# Interface edits in a nanobody designed against a PrcB C-terminal domain-containing protein

The target was the PrcB C-terminal domain-containing protein of *Nonlabens dokdonensis*.

Target sequence: MKNYLFLLSLFLFISCNNDDDMNEEPAIQTGPVAFTTISQGRLNGNEGVVQSNLVINNASDWIALMNQMDSGFNNFTGDFTQTNIDFNNFTVIAIFEDVLPEFYLLEITSIIENQNYIEVTTVIDGGGFTSLSQPFHIVKIPKTAKPFVFL

Starting nanobody, numbered sequentially along the chain: EVQLLESGGGEVQPGGSLRLSCAASGFTFSSYAMSWYRQAPGKQREWVSTILSSGYTGYAESVKGRFTISRDNAKNTLYLQMSSLRAEDTAVYYCAREPYIGILSLGKGDIVWGQGTLVTVKP

Computed backbone of the complex, before any changes:
């Protein structure tokens, strides 16, 4: 059960405070978040990466992910636009779908900051070739400690 | 079983200060981002602040500059130092463990909530 899926659908709280308070709505921290793709593709499916929505804020977790992706004589990180991430200034979002029996594309289509959460929206599309693959999309965004919701 | 127990709430005058504590057990505290949320009467629960396992912090705009989140990993304790308190800070404050979403332990599963501690700022 995902707690904040229900919380998300209930609460765009900010717009409800129009009567008692002095119009102090903190709109400054809302809106689209720019993201830069580090890599988008498909793993073979045997690398041991579980279906997951990862928020990476330190080099140790980042190095662990890269090593896991390259396990078994792979070089998926060779296609990365960068492998050395400054985690003082950036957060990495890495989304891995399950291992699928067909050829799919997973894409982060928007990242939107609201008062309580950063909302990450993905789509998966395609199919048609019978081959095991595990789609993924890895991006970086400006550093944040705000919690995430994956949609 | 994961448990989060808040303390330090109470009644305070405007401009006053309080320090909230959250004692954590049943998990590897140092590996998780930890947060404070609050819920005022008749309102929705809102995010106040988060501290990452690295010590990096974030704050809601409404509390920035007045509240300080901190953690003591040796004591498995999360803190919220609140100063310059205002009437609109009156709420039940909740300690929360955010889902861990790093590669080494996939985000099991939901956010974990404490029982809450009441902070009342008198007009």
């Amino acid at each position: 059960m995902k707690n904040y899926l229900f919380l998300l659908s209930l609460f765009l709280f900010i717009s409800c405070n129009n009567d008692d308070d002095m119009n102090e709505e903190p709109a400054i921290q809302t809106g689209p978040v720019a993201f830069t793709t580090i890599s988008q593709g498909r793993l073979n499916g045997n690398e041991g990466v579980v279906q997951s929505n990862l928020v990476i804020n330190n080099a140790s977790d980042w190095i662990a992910l890269m090593n896991q992706m390259d396990s078994g004589f792979n070089n998926f990180t060779g296609d990365f636009t960068q492998t050395n991430i400054d985690f003082n200034n950036f957060t990495v979002i890495a989304i891995f779908e399950d291992v699928l029996p067909e050829f799919y594309l997973l894409e982060i289509t928007s990242i939107i900051e609201n008062q309580n959460y950063i909302e990450v929206t993905t789509v998966i599309d395609g199919g048609g070739f019978t081959s095991l693959s595990q789609p993924f999309h890895i991006v970086k965004i400006p550093k944040t400690a705000k919690p995430f919701v994956f949609l | 079983e994961v448990q989060l127990l808040e303390s330090g709430g109470g009644e305070v005058q405007p401009g006053g200060s309080l320090r909230l504590s959250c004692a954590a057990s049943g998990f590897t505290f140092s590996s998780y981002a930890m947060s404070w949320y609050r819920q005022a009467p008749g309102k929705q629960r809102e995010w106040v602040s988060t501290i990452l396992s690295s010590g990096y912090t974030g704050y809601a705009e409404s509390v920035k500059g007045r509240f300080t989140i901190s953690r003591d990993n040796a004591k498995n304790t999360l803190y919220l130092q609140m100063s310059s308190l205002r009437a609109e800070d009156t709420a039940v404050y909740y300690c929360a463990r955010e889902p861990y979403i790093g590669i080494l332990s996939l985000g099991k599963g939901d956010i974990v909530w404490g029982q809450g501690t009441l902070v009342t700022v008198k007009p």

All structures and binding outcomes described here came from computation rather than measurement.

## 1. T57F+E98M+P99V

Once T57F+E98M+P99V was introduced, the predicted interaction weakened sharply. In the starting binder, T57 had grazed target A145, E98 had rested against target P147, and P99 had made no lasting contact. The variant could not be placed reliably on the target, so no single edit could be blamed. The starting design remained the incumbent.

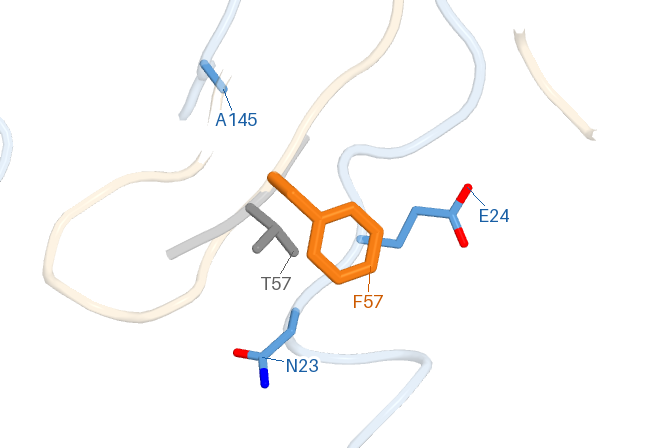
T57F near target N23, E24 and A145, with the old side chain in gray, the new one in orange and target residues in blue. The close-ups each come from a single predicted structure, whose polar contacts are dashed; the text follows the consensus of the predictions, so the two can differ.

## 2. G102K

For G102K, the model returned severely impaired binding. The CDR3 glycine had only brushed target L54 and D61, yet with lysine there no dependable binding arrangement emerged. Such marginal contacts did not explain the size of the loss, and the variant was discarded.

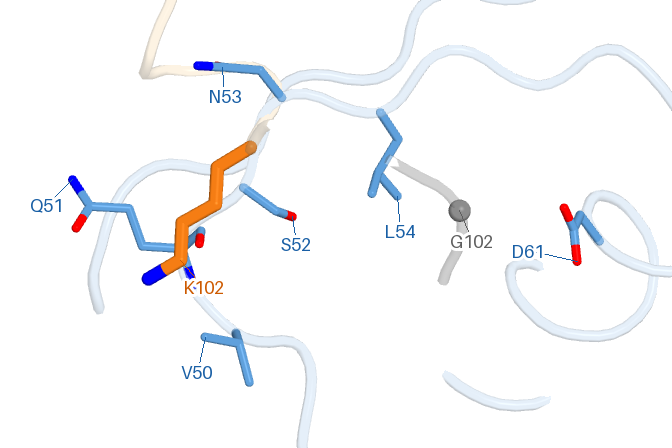
G102K laid onto the earlier design's pose, beside target V50 to L54 and D61.

## 3. S54D

With S54D, the complex was predicted to form more readily. The CDR2 serine had lacked a steady partner, whereas aspartate formed a salt bridge with target K143. The binder shifted and lost a backbone hydrogen bond between its I101 and target V55, but the new charge pair apparently outweighed that cost. This variant became the incumbent.

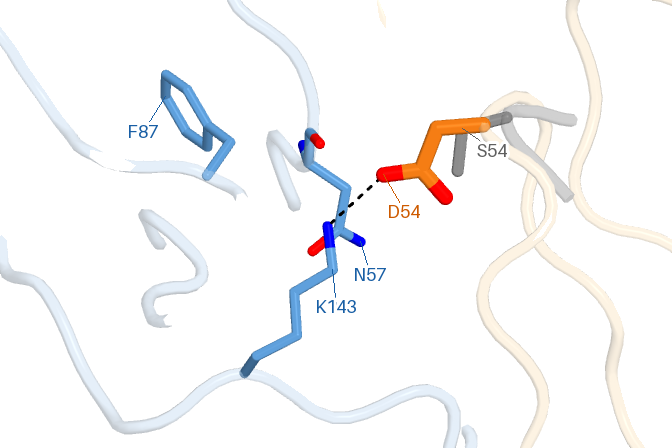
S54D with target N57, F87 and K143.

## 4. L52D+Y56N+G58S

Versus the incumbent, L52D+Y56N+G58S was predicted to bind far worse. Binder L52 had lain against target N57 and A145, Y56 had covered target K143, T144 and A145, and G58 had skimmed that same alanine. The variant found no reliable placement, plausibly because smaller, polar side chains at 52 and 56 removed much of the CDR2 packing surface.

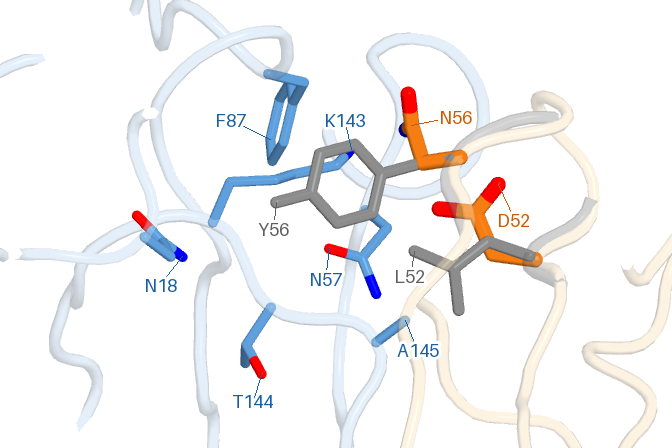
L52D and Y56N laid onto the earlier design's pose, near target N57 and K143 to A145.

## 5. L52N+S53R+E98Q

The L52N+S53R+E98Q form gripped the target much less tightly in the model. The shifted binder gained a salt bridge from R53 to target D61, a hydrogen bond from T50 to the backbone of target A145, and a faint contact between Q98 and target P147. However, N52 only grazed target N57, T144 and A145. The loss of leucine's close packing may have outweighed the polar gains.

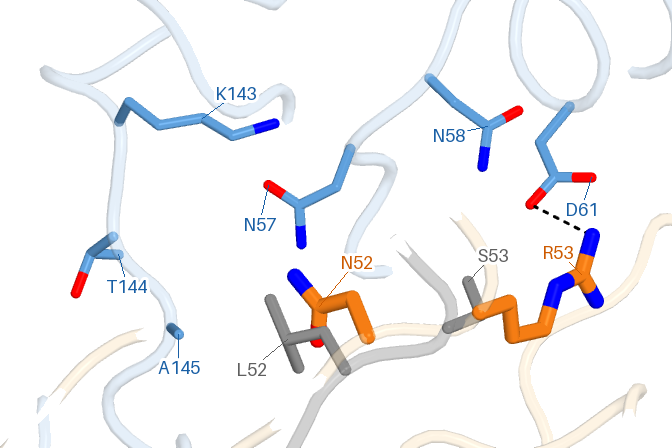
L52N and S53R with target N57, N58, D61 and K143 to A145.

## 6. Y56F+G102P+I103L

Y56F+G102P+I103L yielded a binder predicted to be about as tight as the incumbent, which was retained. F56 covered target K143 to A145 as tyrosine had, suggesting that the ring mattered more than its hydroxyl. P102 made no lasting contact, and L103 kept target L65 but not A64 or Q68. Elsewhere, binder Y100 gained a hydrogen bond to target D61 while L106 left target V50.

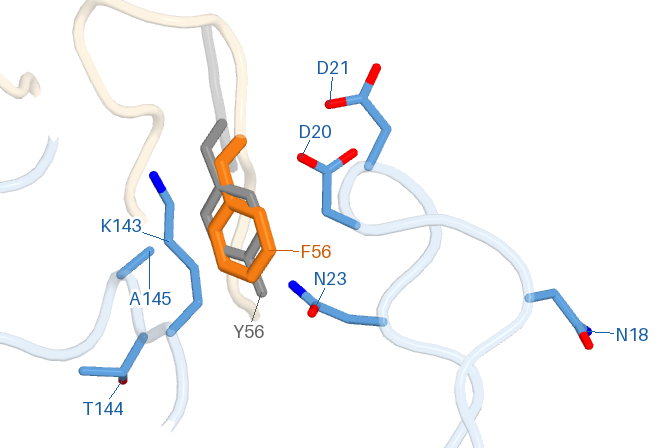
Y56F with target residues including K143, T144 and A145.

## 7. L106A

After L106A was introduced, the predicted interaction persisted essentially unaltered. Alanine lost the leucine's contact with target V50, and as the binder shifted, I103 left target A64 while Y100 gained a hydrogen bond to target D61. The lost packing was probably either minor or compensated. The edit was not carried forward.

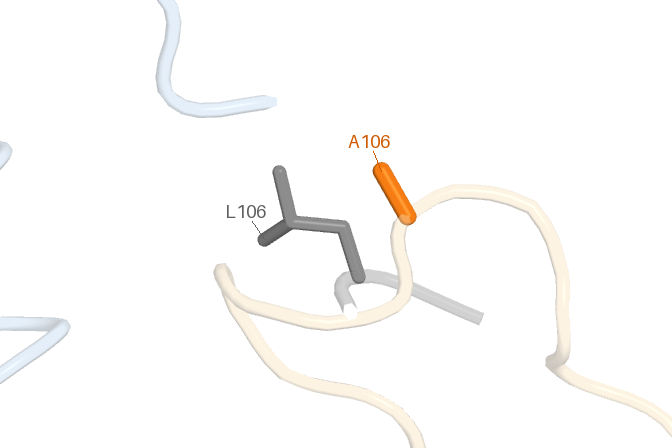
L106A with the old binder laid onto the new pose and no target residue close enough to draw.

## 8. L52Y+D54N+E98L

Modelling of L52Y+D54N+E98L indicated greatly impaired binding, in a different orientation. Y52 lay against target A145 but no longer N57, and L98 met target P147. Neutral N54 hydrogen-bonded to target D61 instead of pairing with target K143. Losing the salt bridge and enlarging position 52 were both plausible causes, which this variant could not separate.

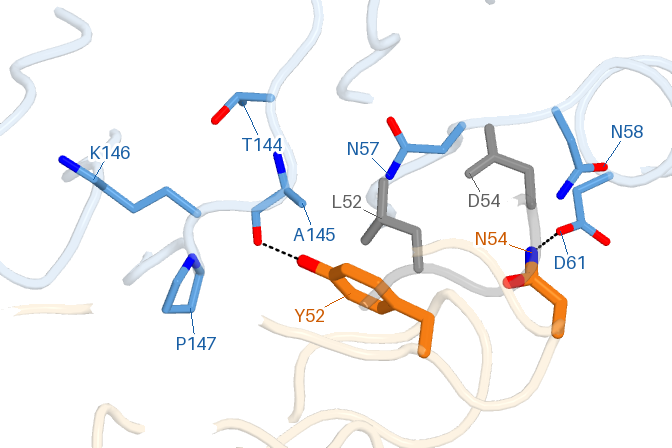
L52Y and D54N with target N57, N58, D61 and T144 to P147.

## 9. Y56W+G58L+L106Y

With Y56W+G58L+L106Y, the complex was expected to form far less readily, and no trustworthy arrangement was found. Each edit enlarged a residue already at the interface: Y56 on target K143 to A145, G58 just touching target A145, and L106 on target V50. The added bulk may have prevented the surfaces from meeting.

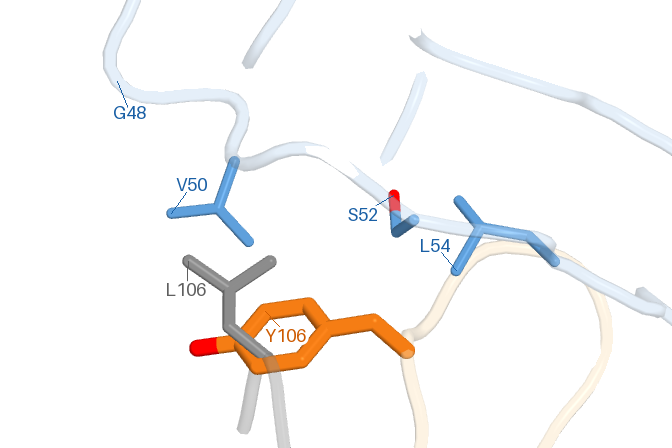
L106Y laid onto the earlier design's pose, near target G48, V50, S52 and L54.

## 10. E98Q

Compared with the incumbent, E98Q was predicted to bind better. The CDR3 glutamate had no steady contact in the incumbent, whereas glutamine settled against target P147. The binder shifted, gaining hydrogen bonds from T50 to the backbone of target A145 and from Y100 to target D61. A neutral amide is probably easier to bury beside proline than a carboxylate. The benefit also suggested that variant 5 had suffered from its CDR2 edits. The incumbent now carried S54D+E98Q.

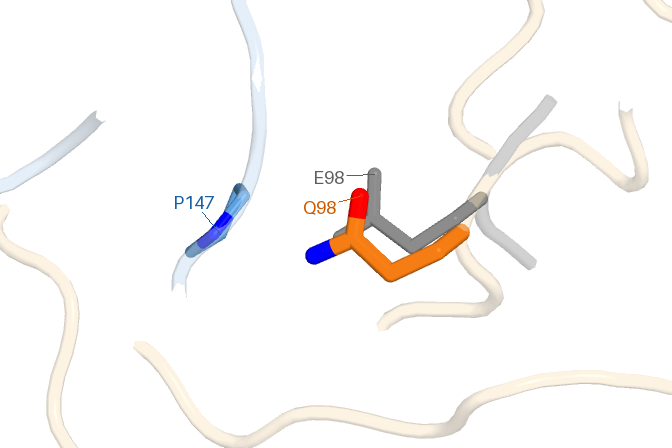
E98Q beside target P147.

## 11. G102K+K108E+G109A

The G102K+K108E+G109A form was computed to grip the target more tightly, and it became the incumbent. None of the new residues touched the target steadily, and the hydrogen bond from K108 to the backbone of target Q51 was lost, although a shift let binder Y100 lean on target D61. These contacts did not clearly explain the gain. G102K had been damaging in the starting design, so its effect evidently depended on the surrounding sequence.

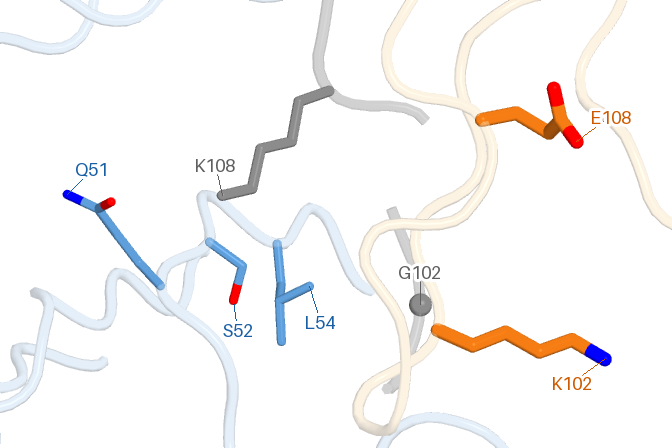
G102K and K108E with target Q51, S52 and L54.

## 12. T50F

T50F produced a far looser predicted binder than the incumbent. Threonine had both nestled against target A145 and hydrogen-bonded to its backbone. Phenylalanine could not supply that side-chain bond and was probably too large for the space, consistent with the absence of any reliable modelled complex.

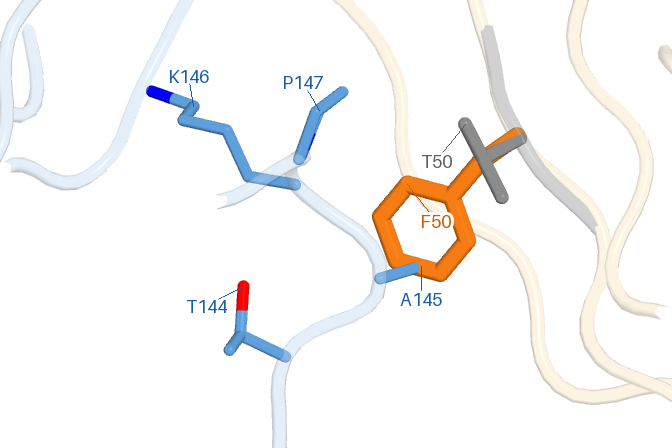
T50F laid onto the earlier design's pose, beside target T144 to P147.

## 13. T50A+D54Q+Y56P

Once T50A+D54Q+Y56P was introduced, the computed interaction weakened drastically, leaving the binder's position uncertain. The edits removed the hydroxyl bonded to target A145, the charge paired with target K143, and the ring covering target K143 to A145. Proline may also have distorted CDR2, but the individual costs were not resolved.

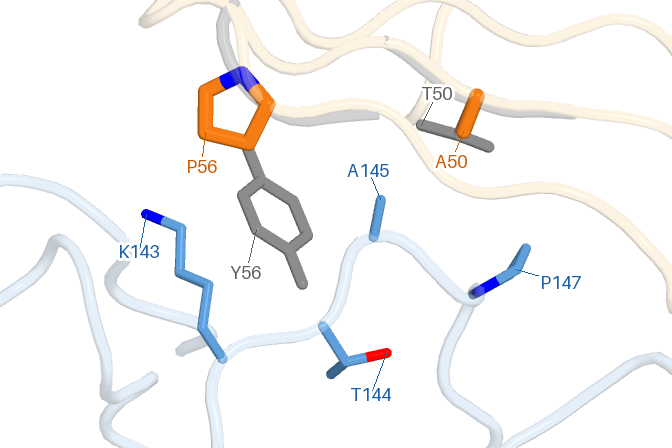
Y56P and T50A laid onto the earlier design's pose, near target K143, T144, A145 and P147.

## 14. Q98E+Y100G+A109G

For Q98E+Y100G+A109G, the model indicated impaired binding. G100 lost the tyrosine's hydrogen bond and packing with target D61, E98 lost a light contact with target P147, and position 109 remained unengaged. The shifted binder also gave up hydrogen bonds from W47 to target N116 and from T50 to target A145. New contacts, including binder I101 against target D61, apparently did not compensate.

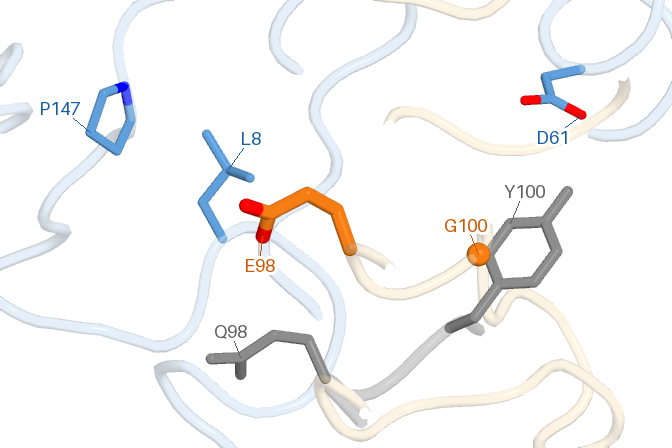
Y100G and Q98E with target L8, D61 and P147.

## 15. L52F+Y56E+Y100R

With L52F+Y56E+Y100R, the complex was predicted to form much less readily, and no convincing placement emerged. Arginine might in principle have paired with target D61, the partner of Y100. However, the variant also replaced the ring over target K143 to A145 with an acid and put a bulkier residue against target N57 and A145, either of which could have unseated CDR2.

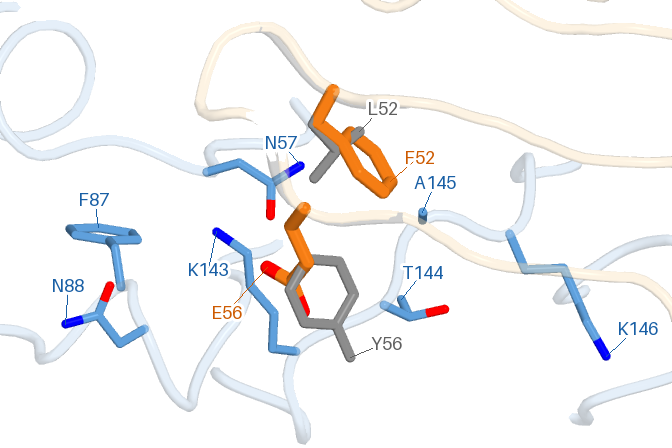
L52F and Y56E laid onto the earlier design's pose, near target N57, F87 and K143 to K146.

## 16. S53E+T57V+I101W

Against the incumbent, S53E+T57V+I101W bound worse in the model. W101 kept contact with target L54 and extended to target S52, while V57 grazed target A145 as threonine had. E53 turned a faint contact with target N58 into a hydrogen bond but brought its negative charge close to target D61. That repulsion may have outweighed the added contacts.

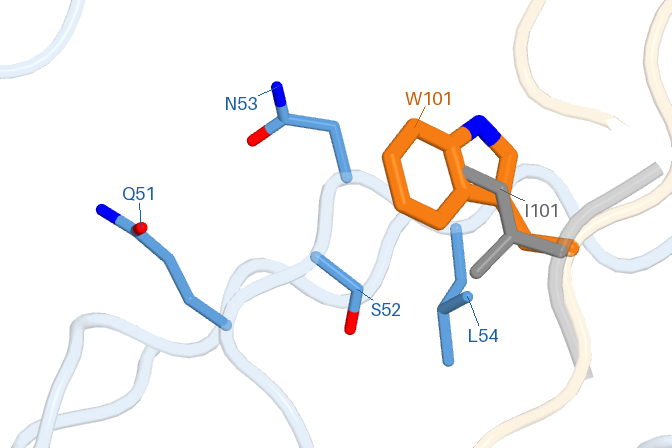
I101W beside target Q51 to L54.

## 17. Y56G

The Y56G form was predicted to hold the target far less tightly. Tyrosine had lain across target K143, T144 and A145 and hydrogen-bonded to the K143 backbone, and glycine preserved none of this. The single edit isolated the importance of the side chain and, together with variant 6, pointed to its ring as the main contributor.

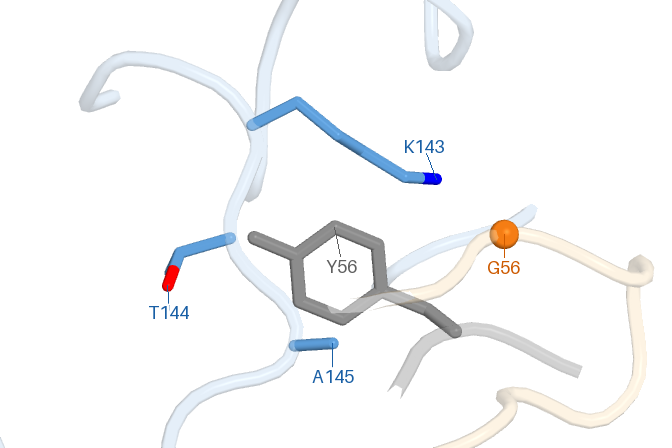
Y56G with target K143, T144 and A145.

## 18. L52R+L104P+S105G

L52R+L104P+S105G gave a binder computed to be much looser than the incumbent. R52 hydrogen-bonded to target N57 and the T144 backbone but placed a positive charge near target K143, and binder Y56 lost its bond to that residue's backbone. P104 met target V49, L54 and L65 instead of Q68, G105 still grazed target V50, and I103 lost target L65. Charge repulsion and rearranged CDR3 packing could both have contributed.

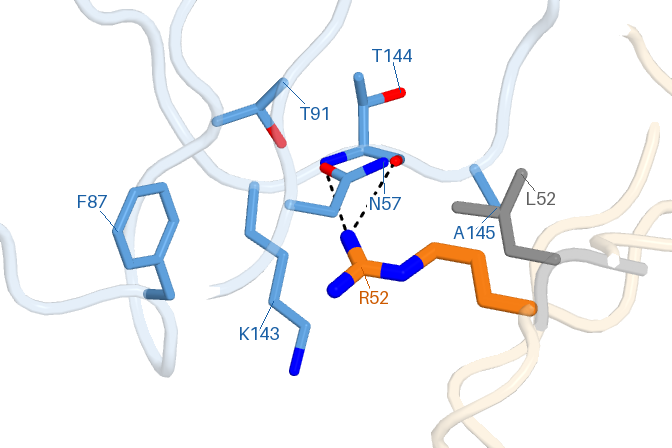
L52R with target N57, F87, T91 and K143 to A145.

## The resulting design and the target's preferences

The best design was variant 11, carrying S54D+E98Q+G102K+K108E+G109A. It was predicted to bind far better than the starting nanobody, and its interface was modelled with confidence.

Final sequence: EVQLLESGGGEVQPGGSLRLSCAASGFTFSSYAMSWYRQAPGKQREWVSTILSDGYTGYAESVKGRFTISRDNAKNTLYLQMSSLRAEDTAVYYCARQPYIKILSLGEADIVWGQGTLVTVKP

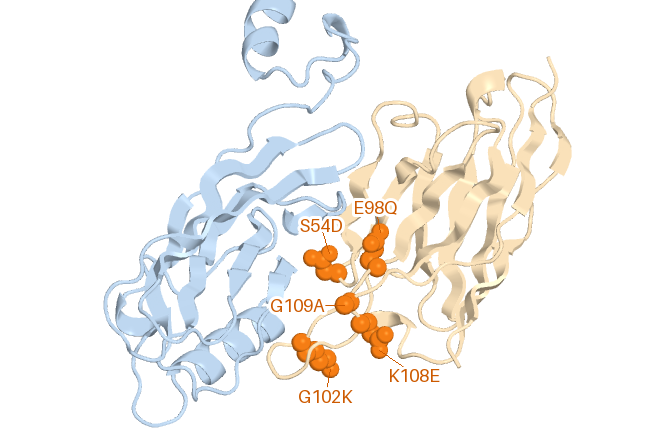
The final complex, with the target in pale blue, the binder in pale orange and side chains that differ from the start as orange spheres.

The predictions favored, above all, a close fit to the target loop from K143 to P147. On the binder, this meant a small hydrogen-bonding threonine at 50, leucine at 52 against target N57 and A145, aspartate at 54 to pair with target K143, and a tyrosine or phenylalanine ring at 56. Framework W47 also lay against this loop and target N116, although it was never edited.

In CDR3, the predictions favored neutral glutamine over glutamate at 98, beside target P147, and were consistent with keeping tyrosine at 100 for target D61. Hydrophobic I101, I103 and L104 covered target L54 and the helical residues A64, L65 and Q68, whereas L106 could be shortened with little effect. K102, E108 and A109 were supported only as a group.

The predictions argued most directly against a bulky ring at binder position 50 and loss of the side chain at 56. Combined edits further cautioned against replacing binder L52, adding several large residues at once, and placing like charges beside target K143 or D61. Extra polar contacts did not rescue predicted binding in variants that disturbed the CDR2 fit.